Client: The target is a ribbon-helix-helix CopG family protein from Micromonospora.

Target sequence: MTEASSALTKVTVNLIPRGVDALERACARTRDTKTDTINRAIVVHALVLELVERGGGHLTVRHPNGSIERVHLL

Starting nanobody, numbered sequentially: DVQLQASGGGSVQAGGSLRLSCVASQNIDDLEEIGWYRQVPGSQRERVALIRGVFAIYAGSVEGRFTISRDNAKNSIYLQMNNLKPEDSAVYYCRAEKGREYWGQGTQVTVSS

The two are predicted to dock like this:
């Protein structure tokens, strides 16, 4: 289905309260809709999973002052 | 207001292990952030390890040696500290964030060579 690449897929989910709170904060910060924010968050999460795997199980954050932190996905 | 009670400090020899506990007055999932900071006399408190959402974040100096974990049923977080070094000696504080920051009382960790 060539047109399926532009078609929308419906997914129904229940969000826990922390997820709703994060969604609302993200929407307020970027002025995007809830739908756009969720779609972006999914793409970002998939990339984070790939980067963590390539990074040996974590991401590394270098702060402006030069300090280093390691970020693990729980 | 969030109340935090830290415990588990003590004295150990270098290479040893300790486990710190922090009990919160709320479910850990209701907090924006919770974790451990440490302070040696005369220095600023420094971040050691924290949980924020689905992430655990570690200072580079403790990566691979320290593990932060949570038990939501007990409203608790833990810091498992392995392969301790004298430079890990400090007062360890539990800190949480929910609209503002909240601090527990410190627990002393002393690592002798």
């Amino acid at each position: 289905m060539t047109e399926a690449s532009s078609a929308l897929t419906k997914v129904t989910v229940n969000l826990i309260p922390r997820g709703v709170d994060a969604l609302e904060r993200a929407c307020a910060r970027t002025r995007d809709t809830k739908t756009d924010t969720i779609n972006r968050a999914i793409v970002v999460h998939a990339l984070v999973l790939e980067l963590v795997e390539r990074g040996g199980g974590h991401l590394t954050v270098r702060h402006p002052n030069g300090s280093i932190e390691r970020v693990h996905l729980l | 207001d969030v109340q935090l009670q830290a415990s588990g400090g003590g004295s150990v020899q270098a290479g040893g292990s300790l486990r710190l506990s922090c009990v919160a007055s709320q479910n850990i999932d209701d907090l924006e952030e919770i974790g451990w900071y440490r302070q040696v006399p005369g220095s600023q408190r420094e971040r050691v390890a924290l949980i924020r959402g689905v992430f655990a974040i570690y200072a580079g100096s403790v990566e691979g040696r320290f593990t932060i974990s949570r038990d939501n049923a007990k409203n608790s977080i833990y810091l498992q500290m392995n392969n301790l070094k004298p430079e890990d000696s400090a007062v360890y504080y539990c800190r949480a964030e929910k609209g503002r920051e909240y601090w527990g009382q410190g627990t002393q960790v002393t690592v002798s060579s």

Consultant: All structures and outcomes here are computed predictions, with no binding measurements behind them.

Client: How does changing the binder's isoleucine 51 to leucine, valine 54 to phenylalanine and tyrosine 58 to isoleucine alter recognition of the target?

Consultant: Predicted recognition improves, and this CDR2 mutant becomes the running best. Position 54 trades contact with target Leu73 for Arg18, whose flat, charged end may suit an aromatic ring. Leu51 only grazes target Leu74, and Ile58 loses the tyrosine's packing against target His72. The backbone hydrogen bonds from 54 and 58 survive. No single replacement can take the credit.

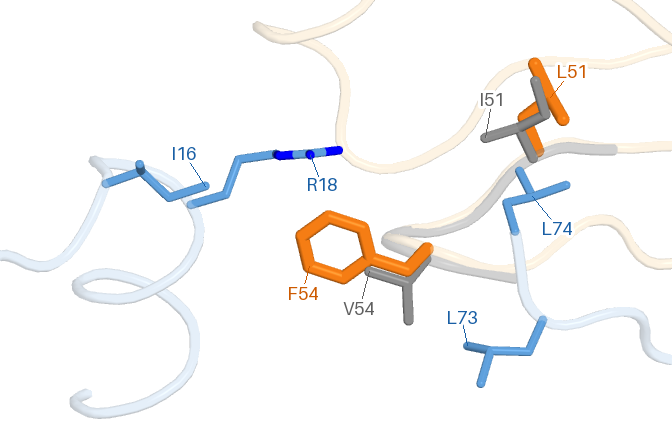
Valine 54 to phenylalanine and isoleucine 51 to leucine, old side chains gray and new orange, with target Arg18, Leu73 and Leu74 in blue. Dashes in these pictures mark polar contacts in a single prediction; some don't hold up in repeat predictions, and the text doesn't count them.

Client: Relative to the running best, would glycine 53 to asparagine, phenylalanine 54 to glutamate and phenylalanine 55 to isoleucine be expected to raise or lower binding?

Consultant: Lower it, most likely. Glu54 forms a salt bridge with target Arg18, which Asn53 hardly reaches. Ile55 keeps target Leu73 but loses Val71. The new charge pair apparently cannot make up for the lost aromatic packing.

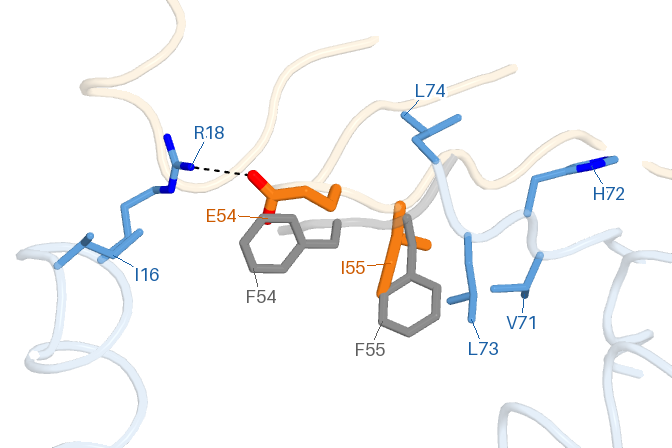
Phenylalanine 54 to glutamate and phenylalanine 55 to isoleucine, with target Arg18, Val71 and Leu73.

Client: Briefly: phenylalanine 54 to valine, isoleucine 58 to tyrosine, glutamate 97 to leucine, and binding?

Consultant: They impair it, in the model. Val54 returns from target Arg18 to Leu73, and Tyr58 regains target His72. Position 97, in CDR3, has no stable contact either way, so the two reversions are the likelier cause.

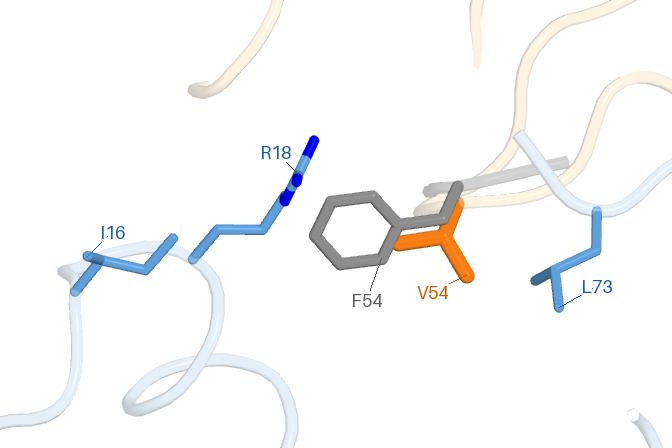
Phenylalanine 54 to valine, with target Ile16, Arg18 and Leu73.

Client: How does glutamate 97 to tryptophan alter recognition?

Consultant: Predicted recognition is about the same, so the running best stays. Neither side chain engages the target consistently, which probably leaves the large ring nothing to contribute in this design.

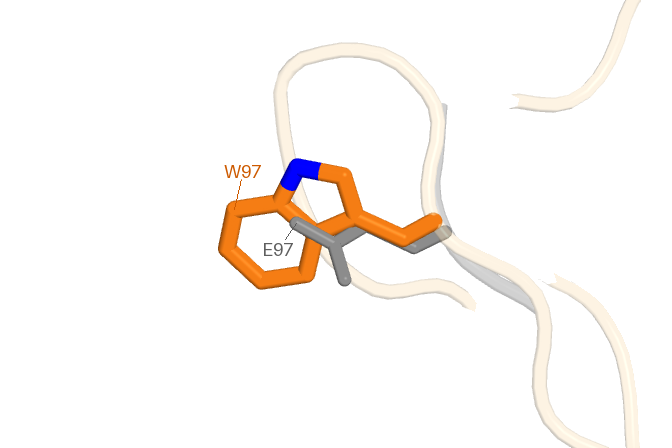
Glutamate 97 to tryptophan, with no target residue near enough to draw.

Client: Would phenylalanine 55 to glycine be expected to raise or lower binding?

Consultant: Lower it, most likely. Phe55 rests on target Val71 and Leu73, whereas glycine only skims that region. Removing the side chain gives up hydrophobic contact and may also loosen the backbone.

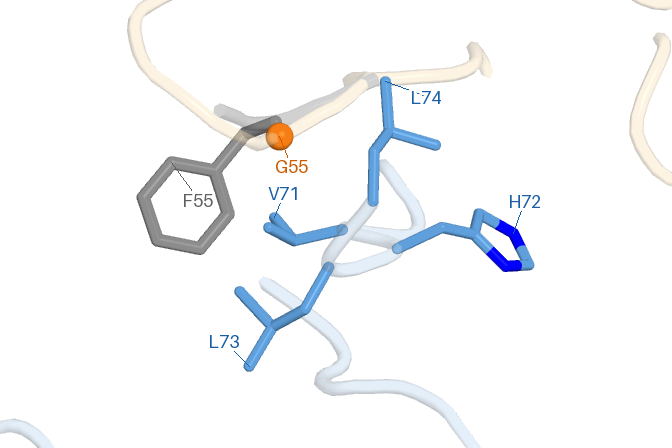
Phenylalanine 55 to glycine, with target Val71 through Leu74.

Client: Briefly: alanine 56 to histidine and binding?

Consultant: It impairs predicted binding. Both residues make a backbone hydrogen bond to target His72 and lie against Leu74, so the local contacts don't explain it. Elsewhere, binder Glu32 gains a salt bridge to target Arg25, while Phe54 leaves target Arg18. The added bulk may shift the binder.

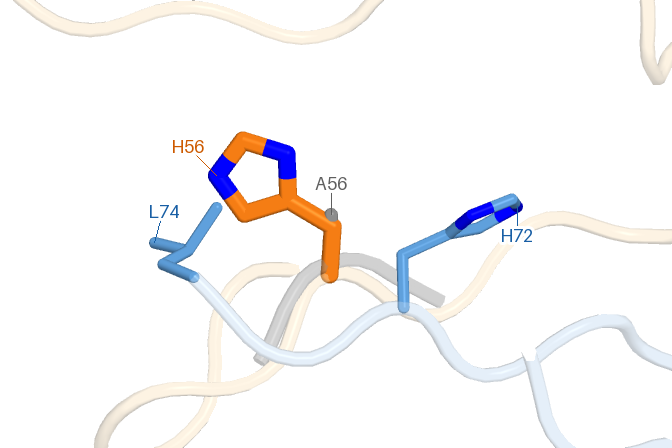
Alanine 56 to histidine, with target His72 and Leu74.

Client: How do phenylalanine 55 to methionine, isoleucine 57 to threonine and isoleucine 58 to threonine alter recognition?

Consultant: Modelled recognition worsens. All three positions retain their contacts, and Thr57 adds a hydrogen bond to target Glu69. Target Arg18 gains bonds to the binder's backbone at Asp29 and Leu31 but loses the Phe54 ring. Extra hydrogen bonds may be poor compensation for less hydrophobic surface.

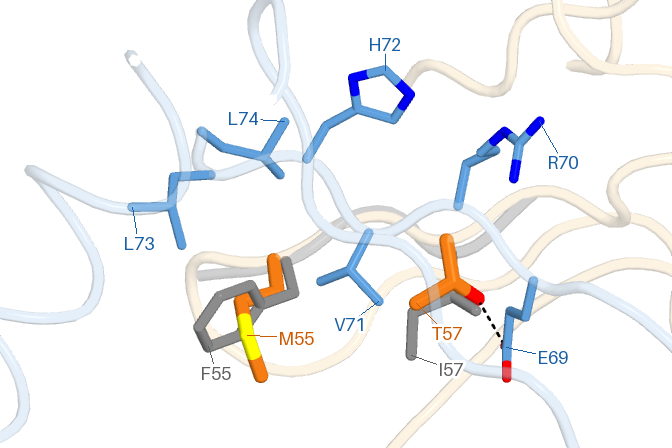
Phenylalanine 55 to methionine and isoleucine 57 to threonine, with target Glu69, Val71 and Leu73.

Client: Would aspartate 29 to serine, phenylalanine 54 to leucine and phenylalanine 55 to isoleucine raise or lower predicted binding?

Consultant: Lower it, most likely. Position 29, in CDR1, has little contact to lose. Leu54 gives up packing with target Arg18, and Ile55 with target Val71. Both remain hydrophobic, which suggests that the rings' size or shape matters too.

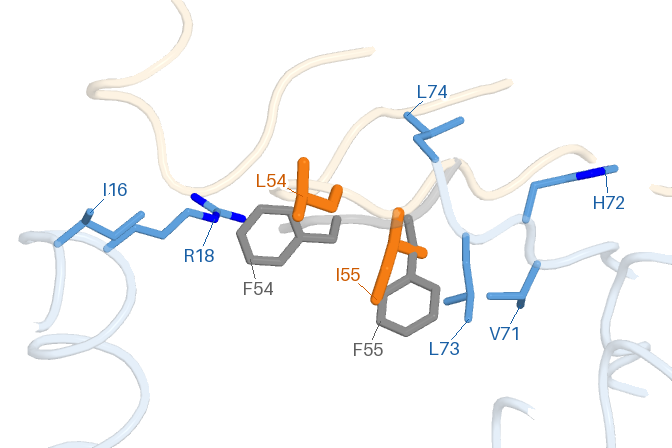
Phenylalanine 54 to leucine and phenylalanine 55 to isoleucine, with target Arg18, Val71 and Leu73.

Client: Briefly: glycine 53 to histidine, phenylalanine 54 to tyrosine, phenylalanine 55 to proline, and binding?

Consultant: They severely impair predicted binding. His53 packs against target Arg18 and hydrogen bonds to it, but Tyr54 no longer rests there, and Pro55 loses the packing with target Val71 and Leu73. Proline may also distort the stretch that pairs with the target's strand, though this mutant doesn't isolate its effect.

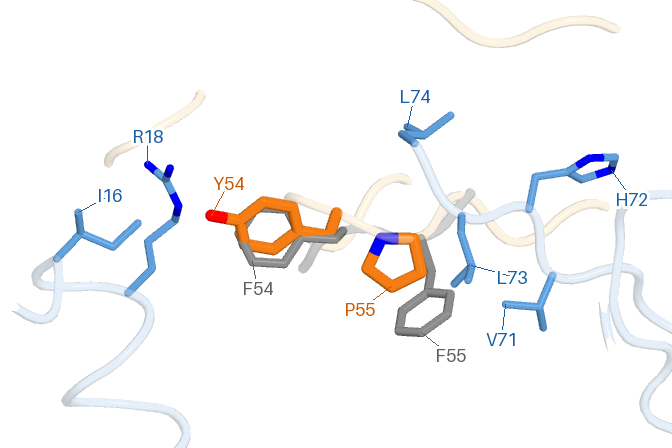
Phenylalanine 54 to tyrosine and phenylalanine 55 to proline, with target Arg18 and Val71 through Leu74.

Client: How do leucine 51 to arginine, phenylalanine 55 to histidine and alanine 56 to glycine alter recognition?

Consultant: Recognition is predicted to worsen. Arg51 gains packing with target Leu74 as Gly56 loses it, and His55 keeps the phenylalanine's partners. Among other shifts, binder Phe54 and Ile57 part from target Arg18 and Val71 respectively, and binder Glu32 approaches target Asp21, a like charge. The cost may be spread across the interface.

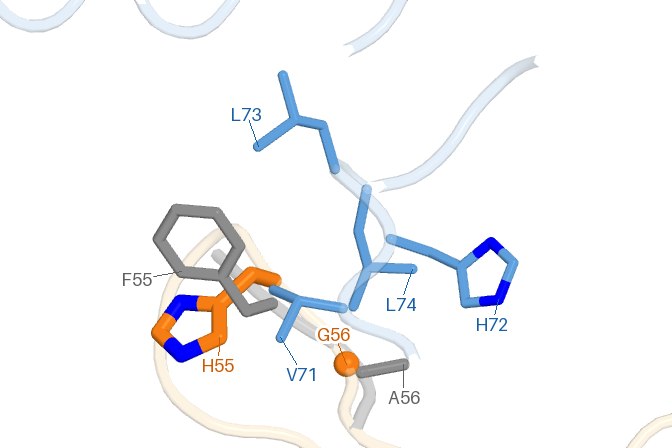
Phenylalanine 55 to histidine and alanine 56 to glycine, with target Val71 through Leu74.

Client: Would isoleucine 57 to glutamate be expected to raise or lower binding?

Consultant: Lower it, most likely. Ile57 lies against target Glu69 and Val71. Glutamate still reaches Val71 but puts a negative charge beside Glu69, where repulsion is plausible. Binder Phe54 also slips off target Arg18.

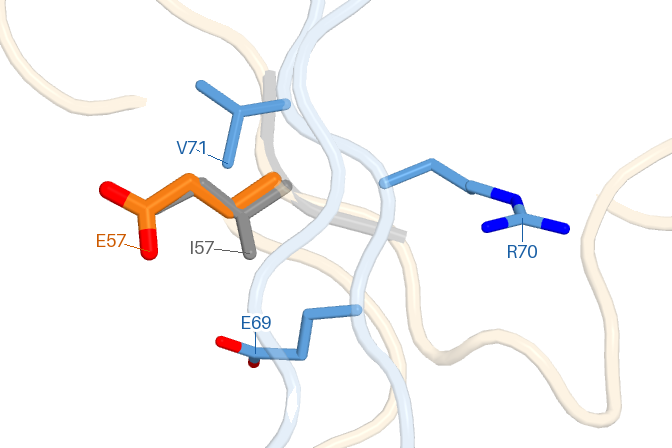
Isoleucine 57 to glutamate, with target Glu69, Arg70 and Val71.

Client: Briefly: isoleucine 57 to serine and binding?

Consultant: It impairs computed binding. Serine hydrogen bonds to target Glu69 but loses Val71. Together with the glutamate mutant, this suggests that a nonpolar side chain spanning both residues is worth more than a polar bond.

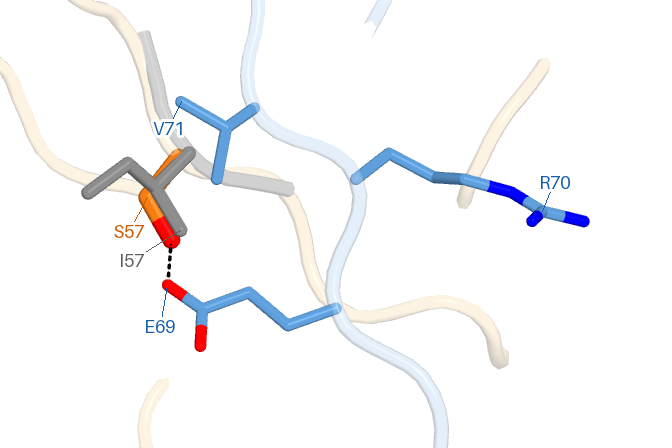
Isoleucine 57 to serine, with target Glu69, Arg70 and Val71.

Client: How do glutamate 32 to tyrosine, arginine 52 to aspartate and isoleucine 58 to tryptophan alter recognition?

Consultant: Predicted recognition improves, making this the running best. Positions 32 and 52, previously without stable contacts, both engage target Arg18: Tyr32 by packing, Asp52 by a salt bridge. Binder Glu33 bridges to it too, and surrounding an arginine with acids and rings plausibly helps, although the replacements can't be separated. Trp58 simply keeps the backbone bond to target Arg70.

Elsewhere, binder Glu63 gains a salt bridge to target Arg70, and Phe54 reaches target Ile16. The gain comes despite binder Phe55 and Ala56 losing their packing.

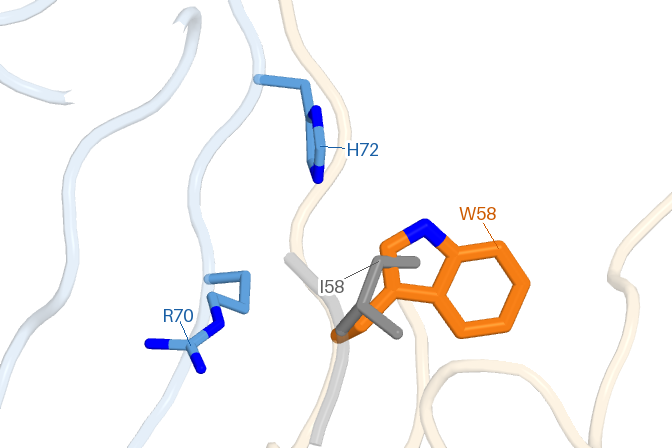
Isoleucine 58 to tryptophan, with target Arg70 and His72.

Client: Relative to this running best, would glutamate 97 to tryptophan be expected to raise or lower binding?

Consultant: Raise it, most likely, and the mutant becomes the running best. In this background Glu97 already packs against target Arg25 and forms a salt bridge with it. Tryptophan keeps the packing and exchanges the bridge for a hydrogen bond to target Asp21, though binder Arg95 ends up near the like-charged Arg25. The same replacement is neutral in the earlier background, so it probably helps only once position 97 meets the target's helix.

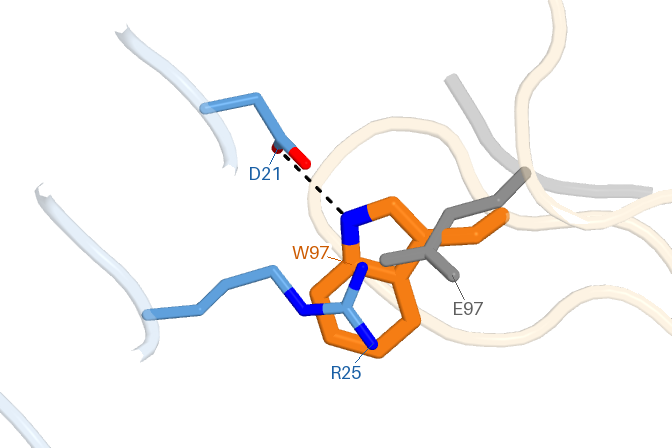
Glutamate 97 to tryptophan, with target Asp21 and Arg25.

Client: Briefly: tyrosine 32 to arginine, isoleucine 57 to asparagine, alanine 59 to leucine, and binding?

Consultant: They greatly impair modelled binding. Arg32 loses the tyrosine's packing with target Asp21 and sets a positive charge against target Arg18. Asn57 keeps its neighbours and adds a hydrogen bond to target Glu69, while position 59 stays marginal. Repulsion is a plausible cause, but the other replacements may contribute.

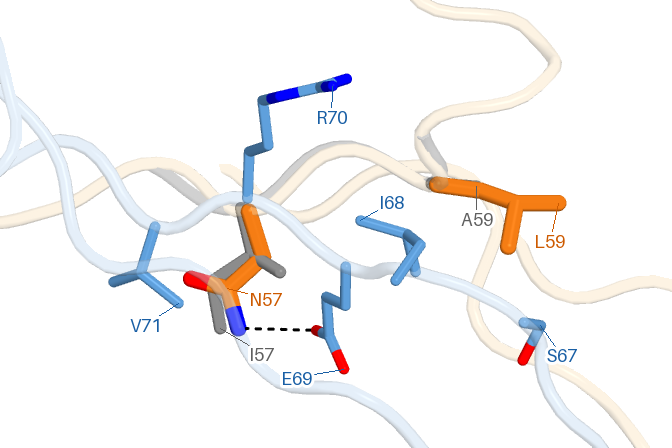
Isoleucine 57 to asparagine and alanine 59 to leucine, with target Ser67 through Val71.

Client: How do glutamate 33 to leucine, tryptophan 58 to lysine and tryptophan 97 to glutamate alter recognition?

Consultant: Predicted recognition worsens. Leu33 forfeits salt bridges to target Arg18 and Arg25. Glu97 recovers a bridge to Arg25 but loses the tryptophan's packing and its bond to target Asp21, and Phe54 comes off target Arg18. Lys58 preserves the backbone bond, so the losses along the helix seem the likelier explanation.

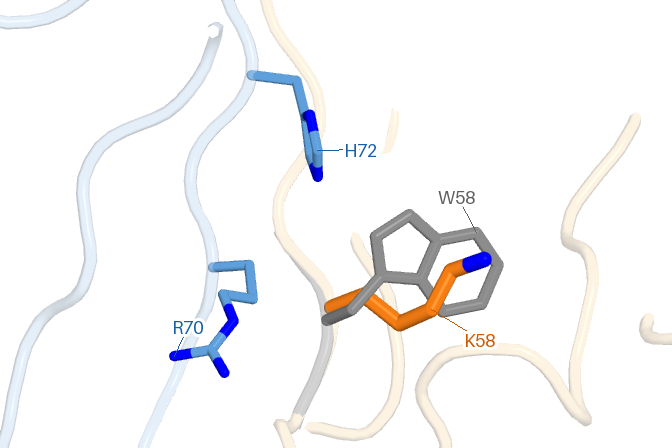
Tryptophan 58 to lysine, with target Arg70 and His72.

Client: Which design is best overall?

Consultant: The one carrying Tyr32, Leu51, Asp52, Phe54, Trp58 and Trp97. Its predicted binding is far better than the starting design's, and its interface is modelled with confidence.

Final sequence: DVQLQASGGGSVQAGGSLRLSCVASQNIDDLYEIGWYRQVPGSQRERVALLDGFFAIWAGSVEGRFTISRDNAKNSIYLQMNNLKPEDSAVYYCRAWKGREYWGQGTQVTVSS

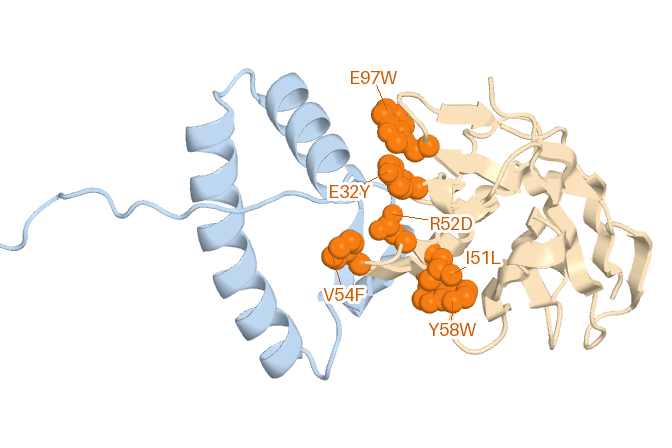
The final complex, target pale blue and binder pale orange, with side chains that differ from the start as orange spheres.

Client: What does this target want from a binder?

Consultant: The predictions favor holding two surfaces at once. Along the target's C-terminal strand and tail, binder positions 54, 56, 58 and 60 pair by backbone hydrogen bonds with Leu74, His72, Arg70 and Ile68. A small residue at 56 and a hydrophobic one at 57 suit this stretch, while framework Arg47 and Glu63 complement target Glu69 and Arg70.

On the target's helix, they favor acids at binder 33 and 52 and aromatic rings at 32 and 54, all around Arg18. With those present, tryptophan at 97 fits against target Asp21 and Arg25.

They disfavor like charges at 57 or 32, and trading packing for an extra polar bond. Phenylalanine is also the safest choice at 55: every mutant replacing it fares worse, especially the one containing proline, although its packing is absent from the final model.